A tryptophan sits on the face of a β-sheet in small ribosomal subunit protein bS6 from Desulfitobacterium hafniense, offering a binder its broad, flat ring. Around it lie aliphatic side chains, several arginines and a few acids. The binder here is an antibody Fv, with a heavy chain (HC) and a light chain (LC).

Target sequence: MKAYEVLYVIRPDLDDEAVAATVDKLSEVVTNNGGADVAIDKWGKRRLAYEVNDYREGFYILMNFNGEARTAQEVERIMKISDAVVRFLTTKKED

Starting design: VH: QVQLKQSGPGLVQPSQSLSITCTVSGFSLTSYFIHWVRQSPGKGLEWLGVIFLEGGTLYNTPFTSRLSINKDNSKSQVFFKMNSLQSNDTAIYYCARPGPYEVGIFEYWGQGTLVTVSA VL: DILLTQSPVILSVSPGERVSFSCRASQSYGDDLHWYQQRTNGSPRLLIKYASESLSGIPSRFSGSGSGTDFTLSINSVESEDIADYYCQQSDFLLVTFGAGTKLELK

Modelled complex:
Amino acid sequence: MKAYEVLYVIRPDLDDEAVAATVDKLSEVVTNNGGADVAIDKWGKRRLAYEVNDYREGFYILMNFNGEARTAQEVERIMKISDAVVRFLTTKKED
Amino acid sequence: QVQLKQSGPGLVQPSQSLSITCTVSGFSLTSYFIHWVRQSPGKGLEWLGVIFLEGGTLYNTPFTSRLSINKDNSKSQVFFKMNSLQSNDTAIYYCARPGPYEVGIFEYWGQGTLVTVSA
Amino acid sequence: DILLTQSPVILSVSPGERVSFSCRASQSYGDDLHWYQQRTNGSPRLLIKYASESLSGIPSRFSGSGSGTDFTLSINSVESEDIADYYCQQSDFLLVTFGAGTKLELK
């Protein structure tokens, strides 16, 4: 088990329900793939430093979890194919 | 009041390691990322890396093989270590904090640590 | 990768004059361009964020403008305390790039 921190950005034109559904889906990907201890910090709508798919802002979400490499890989795979997630970055705590 | 205080300047021999401690006050390391930036005559201001709230790290590509950032949230300390220093690593090294819920805009800076790598 | 080009390298002005600092980005990031002041022996100090957003505690004589690739920092009436180096900065998410700086000096 390793500690992971994922910062991801949800497109700004989704309503609160769709944002919540996206957050819940990614949290379930963690727990369904050997992860645990999911913690969510919603930063709200903020500017993007870089225009991505014609978006200049988005909902920033910081997700912390404990898991395995396969846990983080599946979270990244789902984010890559998601219509809702426009940017993400995964980090791992160094030992 | 927000403060970042860095350990003092150093003279480092070539091929040795650099260690700097950034001690923060006025905020919690569980609430803010901490970045490291250096300033040298040859390269100016150069971003080195960042440590997230619970210890996740991202390093600028040229430094990934020799840079290590760790922290102790309970002691309010961030530890910067860089290995294999050469003369072109002579610089002032800064720790910096972004604003609330910001990632790459630096509101507060440490006083800087001058590191000289002997020729 | 972002490349930020600041010009000129040195600005020499008299007290009370208006001065402008130029920063050009290699590609457009909208208004994601921030300005810092660094006095001799000091740490960088954030002046302007997002091209034109003012900050509490920064004198009103400082202003920023621009979008896309061309950005300007202006000091409406230069004071002796404004002697410093001025840097622009952008980020690609968490990857940060600075310009080379412009030195402001008084005649």

Numbering runs sequentially along each chain rather than by an antibody scheme; binder residues are marked HC or LC. The tryptophan is target W43. All structures and effects here are model-based predictions, untested by experiment. Each round edits the current lead, initially the starting design.

## Round 1: HC G56S

HC G56, in CDR-H2, makes a backbone hydrogen bond to target E5. The G56S variant is predicted to bind more weakly than the current lead, and is dropped.

The serine only grazes target D41, L62 and N64, and the pose shifts. HC L53 loses its own bond to E5, and HC F52 leaves E5 and T91 for W43. The loop probably needs glycine's small size or backbone freedom to fit around E5.

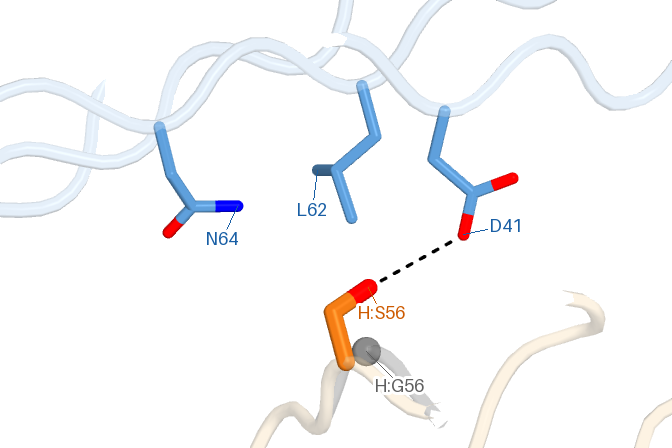
HC G56S near target D41, L62 and N64, with the old side chain in gray, the new in orange and target residues in blue. Here and below, any dashes link polar atoms that lie close in one sampled model; the text goes by what most predictions agree on, which may be fewer bonds.

## Round 2: LC Y50F

LC Y50, in CDR-L2, rests against target R47. Compared with the current lead, Y50F is predicted to bind far worse, so tyrosine stays.

No reliable pose emerges. Only a hydroxyl is removed, which may matter in the polar surroundings of an arginine, but the contacts do not explain so large a loss.

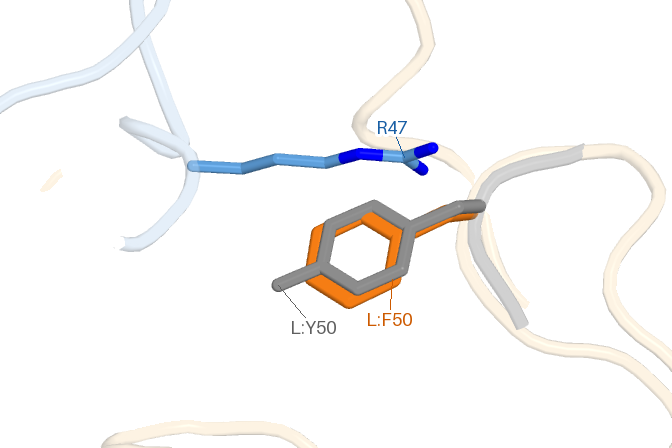
LC Y50F beside target R47.

## Round 3: LC D31S, Y50R and E53L

LC D31 and E53 form salt bridges with target R47, while LC Y50 packs against it. The predicted effect of D31S, Y50R and E53L on binding is a large reduction, and all are discarded.

The complex cannot be modelled with confidence. Removing two acids and adding an arginine plausibly turns attraction to R47 into repulsion, though no single edit can be blamed.

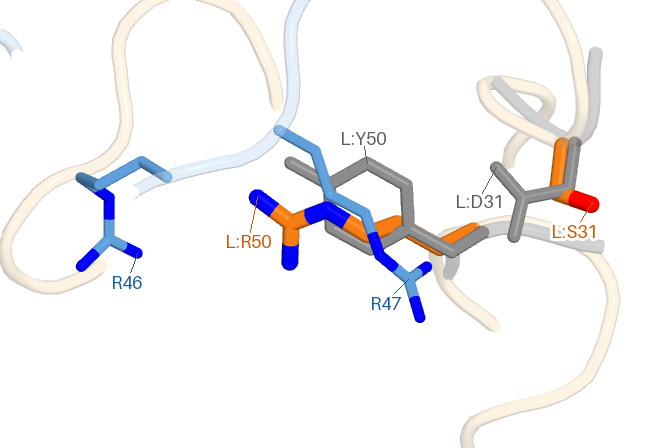
LC Y50R and D31S with target R46 and R47.

## Round 4: LC L94P

LC L94, in CDR-L3, makes hydrophobic contact with target L89. The L94P variant is expected to bind much more weakly than the current lead, so leucine is retained.

Its placement on the target is uncertain. Proline has less reach than leucine and constrains the backbone, so it may both lose L89 and disturb neighboring LC F93.

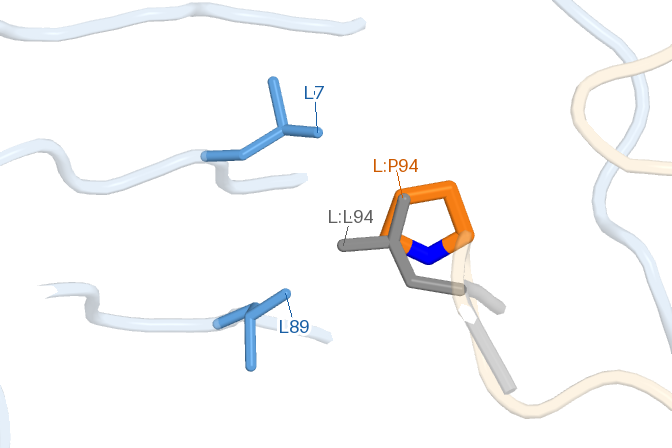
LC L94P with target L7 and L89.

## Round 5: HC F52L

HC F52, in CDR-H2, lies against target E5, L62 and T91. F52L is judged better in predicted binding and becomes the current lead.

Leucine keeps only the E5 contact, but its neighbors find new partners: HC F33 meets target L7, HC L53 meets W43, and HC E54 meets N64. A few contacts go, including a backbone bond from HC Y101 to target R46. The smaller side chain may let the surrounding loops settle more comfortably on the sheet.

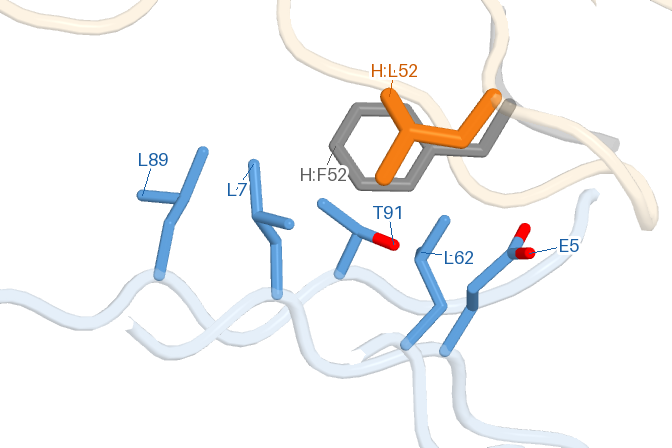
HC F52L among target E5, L7, L62, L89 and T91.

## Round 6: LC Y29H, S91K and F93Y

LC Y29 contacts target Y50, LC S91 brushes target A49 and Y50, and LC F93 nestles among target L7, V9, Y60, R87, F88 and L89. The computed effect of Y29H, S91K and F93Y together is a large drop in binding, and the lead stands.

The histidine reaches target A49 and Y50, the lysine hardly engages A49, and the tyrosine keeps the old packing while hydrogen-bonding to the backbone of target L7. HC T57 loses a backbone bond with target K92. Added positive charge near an arginine-rich surface could be costly, but this round cannot separate the edits.

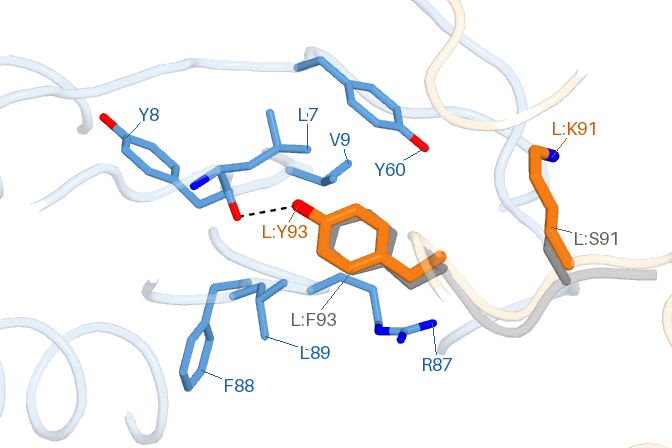
LC F93Y and S91K with target L7, Y8, V9, Y60, R87, F88 and L89.

## Round 7: HC E54Y

HC E54 makes backbone hydrogen bonds to target E5 and K93 and touches N64. The E54Y variant is predicted to bind more strongly, and it takes over as the current lead.

Tyrosine gives up the K93 bond, keeps the one to E5, and packs against both E5 and N64. A likely benefit is the removal of a negative charge close to the target acids E5 and D41.

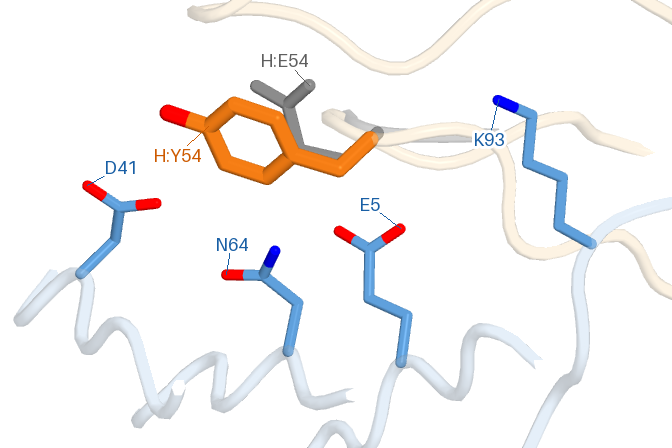
HC E54Y with target E5, D41, N64 and K93.

## Round 8: HC Y54Q

HC Y54 now lies against target E5 and N64, with a backbone bond to E5. Set against the current lead, Y54Q is predicted to be about equivalent, so tyrosine remains.

Glutamine reproduces these contacts. Since it resembles glutamate in shape but is neutral, the previous gain probably owes more to losing the charge than to adding a ring.

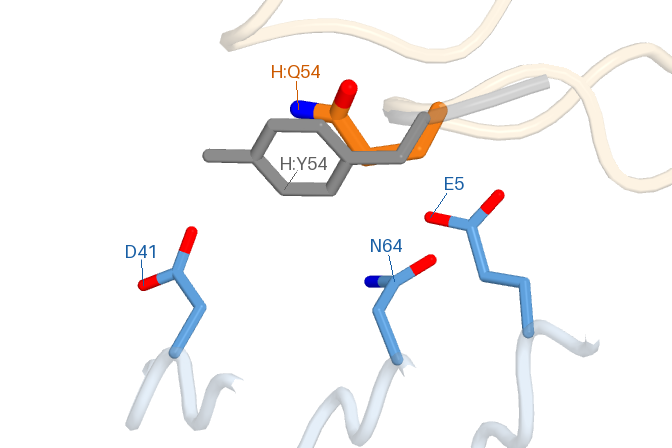
HC Y54Q with target E5, D41 and N64.

## Round 9: HC L58Y, HC Y59K and LC D32N

HC L58 touches target L89, HC Y59 packs against and hydrogen-bonds to target E94, and LC D32 contacts target A49. The predicted effect of L58Y, Y59K and D32N on binding is an improvement, and all three enter the current lead.

The tyrosine and asparagine keep their predecessors' partners, while the lysine forms a salt bridge with E94. HC T57 also packs against E94, and framework residue HC I69 adds a backbone bond to it. Charge pairing is an appealing explanation, but the credit belongs to the set.

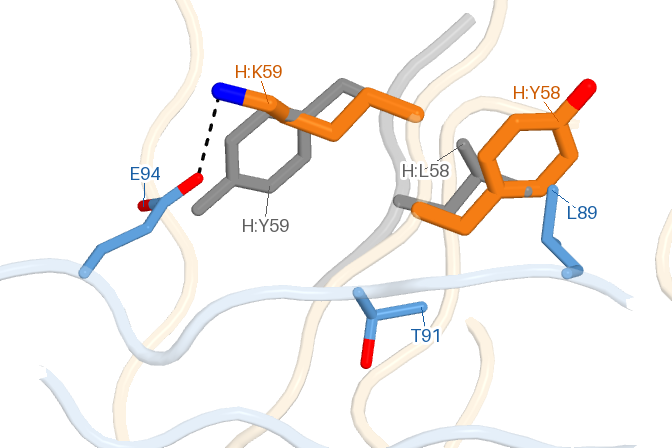
HC L58Y and Y59K with target L89, T91 and E94.

## Round 10: LC D92P

LC D92, in CDR-L3, forms a salt bridge with target R87. The D92P variant is expected to bind more weakly than the current lead and is set aside.

Proline touches target Y50 and makes a backbone bond to R87, but the charge pair is gone. LC F93 and HC V103 also lose target Y60. The new contacts apparently cannot make up for these losses.

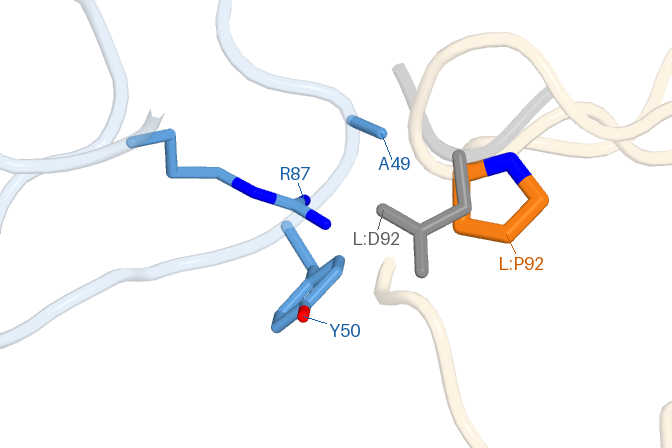
LC D92P with target A49, Y50 and R87.

## Round 11: HC Y58F

HC Y58 rests on target L89. The Y58F variant is judged roughly equal to the current lead in predicted binding, and is not adopted.

Phenylalanine covers L89 too. The hydroxyl seems dispensable, as one would expect when the partner is a nonpolar side chain.

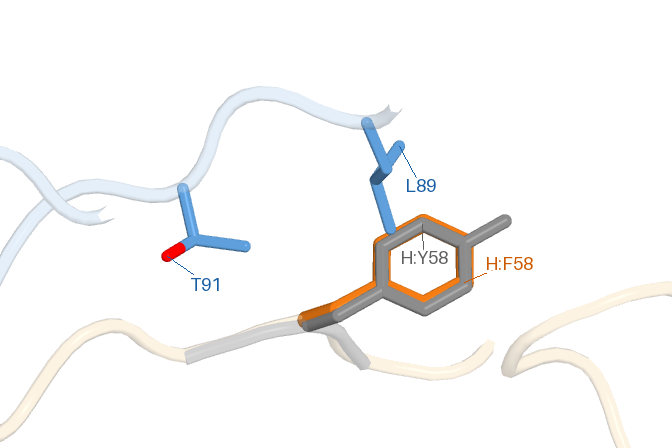
HC Y58F with target L89 and T91.

## Round 12: HC G56L, T57Y and Y58T

HC G56 bonds through its backbone to target E5, HC T57 hydrogen-bonds to target E94 and the K92 backbone, and HC Y58 covers target L89. The modelled effect of G56L, T57Y and Y58T is a steep fall in binding, so none is kept.

No trustworthy pose results. Leucine may crowd a position where even serine was unfavorable, although the other edits could equally disrupt this stretch of CDR-H2.

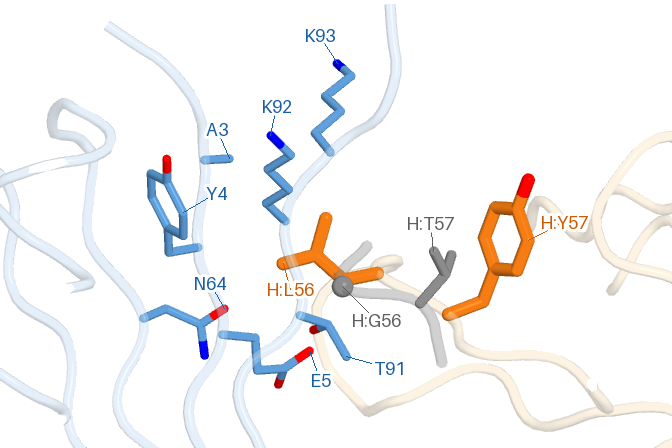
HC G56L and T57Y with target A3, Y4, E5, N64, T91, K92 and K93.

## Round 13: HC F33G, HC L52P and LC S28H

HC F33, in CDR-H1, packs against target W43 and L62; HC L52 contacts target E5; and LC S28 skims target E51. The variant with F33G, L52P and S28H is predicted to bind far more weakly, leaving the lead unchanged.

Its binding mode is unresolved. Glycine strips a ring from beside W43 and proline may distort CDR-H2, but their shares of the loss are unknown.

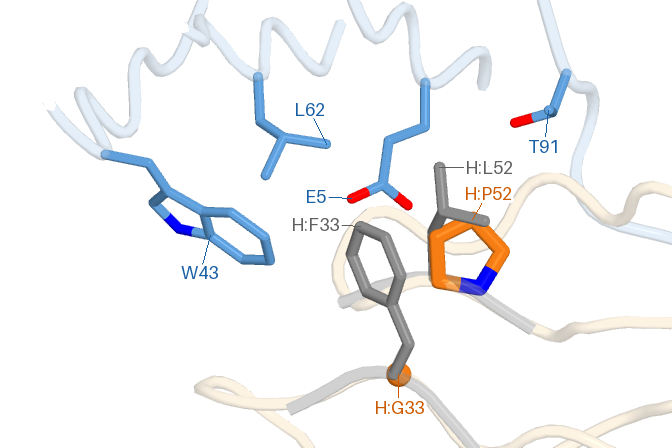
HC L52P and F33G with target E5, W43, L62 and T91.

## Round 14: HC E102D

HC E102, in CDR-H3, has only a glancing contact with target W43. Against the current lead, E102D is predicted to bind worse, so glutamate stays.

The shorter aspartate has no persistent target contact, and HC L53 loses target D41. These small changes do not clearly explain the result; an effect on loop shape is possible.

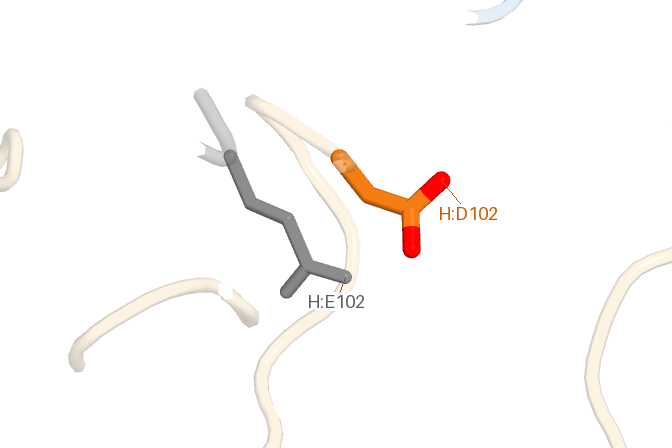
Close-up of HC E102D, with no target residue near enough to be drawn.

## Round 15: LC F93Y

LC F93 sits among target L7, V9, Y60, R87, F88 and L89. The predicted effect of F93Y alone is a reduction in binding, and phenylalanine is kept.

Tyrosine preserves the packing and again bonds to the L7 backbone. Burying a hydroxyl in this largely hydrophobic pocket probably costs more in lost contact with water than the new bond repays.

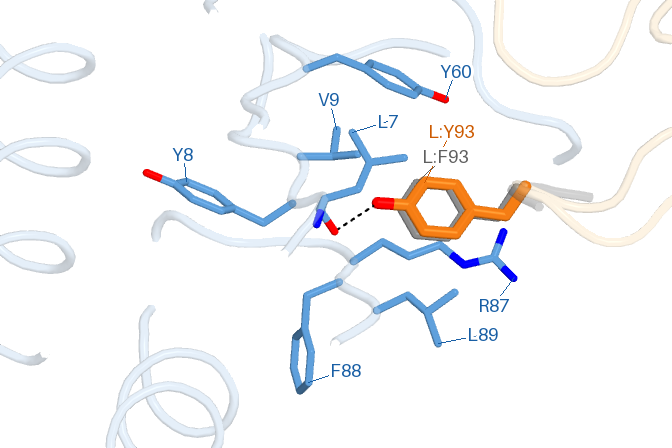
LC F93Y among target L7, Y8, V9, Y60, R87, F88 and L89.

## Round 16: LC Y29H

LC Y29, in CDR-L1, touches target A49 in the current lead. The Y29H variant is expected to bind on par with that lead, and is not carried forward.

Histidine contacts target Y50 instead, suggesting that either ring suits this spot. The large loss in round 6 therefore more likely involves F93Y together with S91K, although S91K is never tried alone and the lead has since changed.

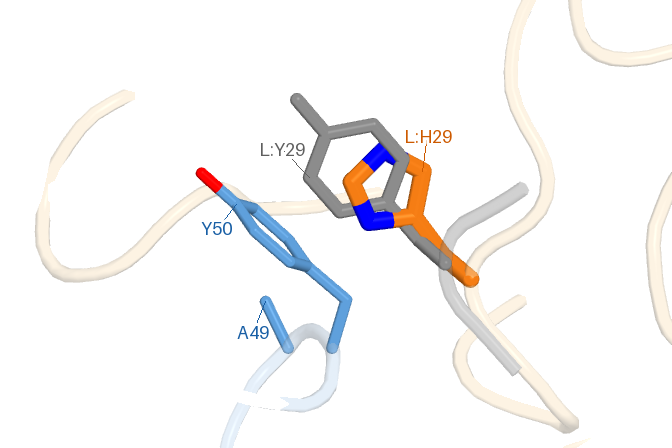
LC Y29H with target A49 and Y50.

## Round 17: HC L53F

HC L53 packs against target D41, W43 and L62 and makes a backbone bond to E5. L53F is judged worse than the current lead in predicted binding, so leucine remains.

Phenylalanine keeps W43 and L62 but loses D41 and the E5 bond, while HC F33 loses L62. The larger ring probably nudges the loop out of position.

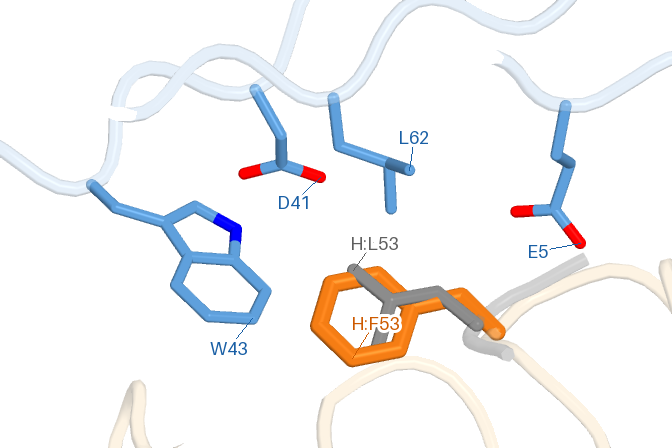
HC L53F with target E5, D41, W43 and L62.

## The final design and what the target wants

The best design overall comes from round 9 and carries HC F52L, E54Y, L58Y and Y59K, plus LC D32N. It has a confidently modelled interface and is predicted to bind far better than the start.

Final design: VH: QVQLKQSGPGLVQPSQSLSITCTVSGFSLTSYFIHWVRQSPGKGLEWLGVILLYGGTYKNTPFTSRLSINKDNSKSQVFFKMNSLQSNDTAIYYCARPGPYEVGIFEYWGQGTLVTVSA VL: DILLTQSPVILSVSPGERVSFSCRASQSYGDNLHWYQQRTNGSPRLLIKYASESLSGIPSRFSGSGSGTDFTLSINSVESEDIADYYCQQSDFLLVTFGAGTKLELK

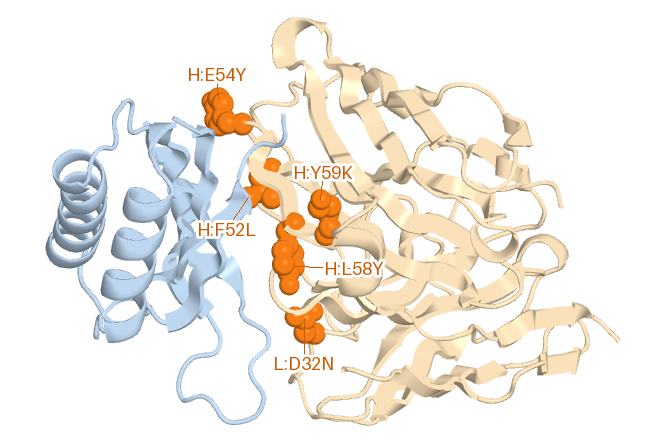
The whole final complex, with the target in pale blue, the binder in pale orange and side chains that differ from the start as orange spheres.

The predictions favor hydrophobic cover on the sheet. HC F33, L53 and Y101 surround target W43, LC F93 fills the pocket by target L7, V9 and Y60, and LC L94 and either aromatic ring tried at HC 58 cover target L89. Around target E5, they favor a CDR-H2 that preserves its backbone hydrogen bonds, with leucine rather than phenylalanine at HC 52 and 53, a neutral residue at HC 54 and glycine at HC 56.

The charged residues appear to want complementary partners: LC D31 and E53, alongside LC Y50, for target R47; LC D92 for target R87; and HC K59 for target E94, though that lysine is tested only with other edits. The predictions argue against prolines at LC 92 and 94, a hydroxyl on LC F93, removing the one on LC Y50, shortening HC E102, and placing like charges beside target E5 or R47.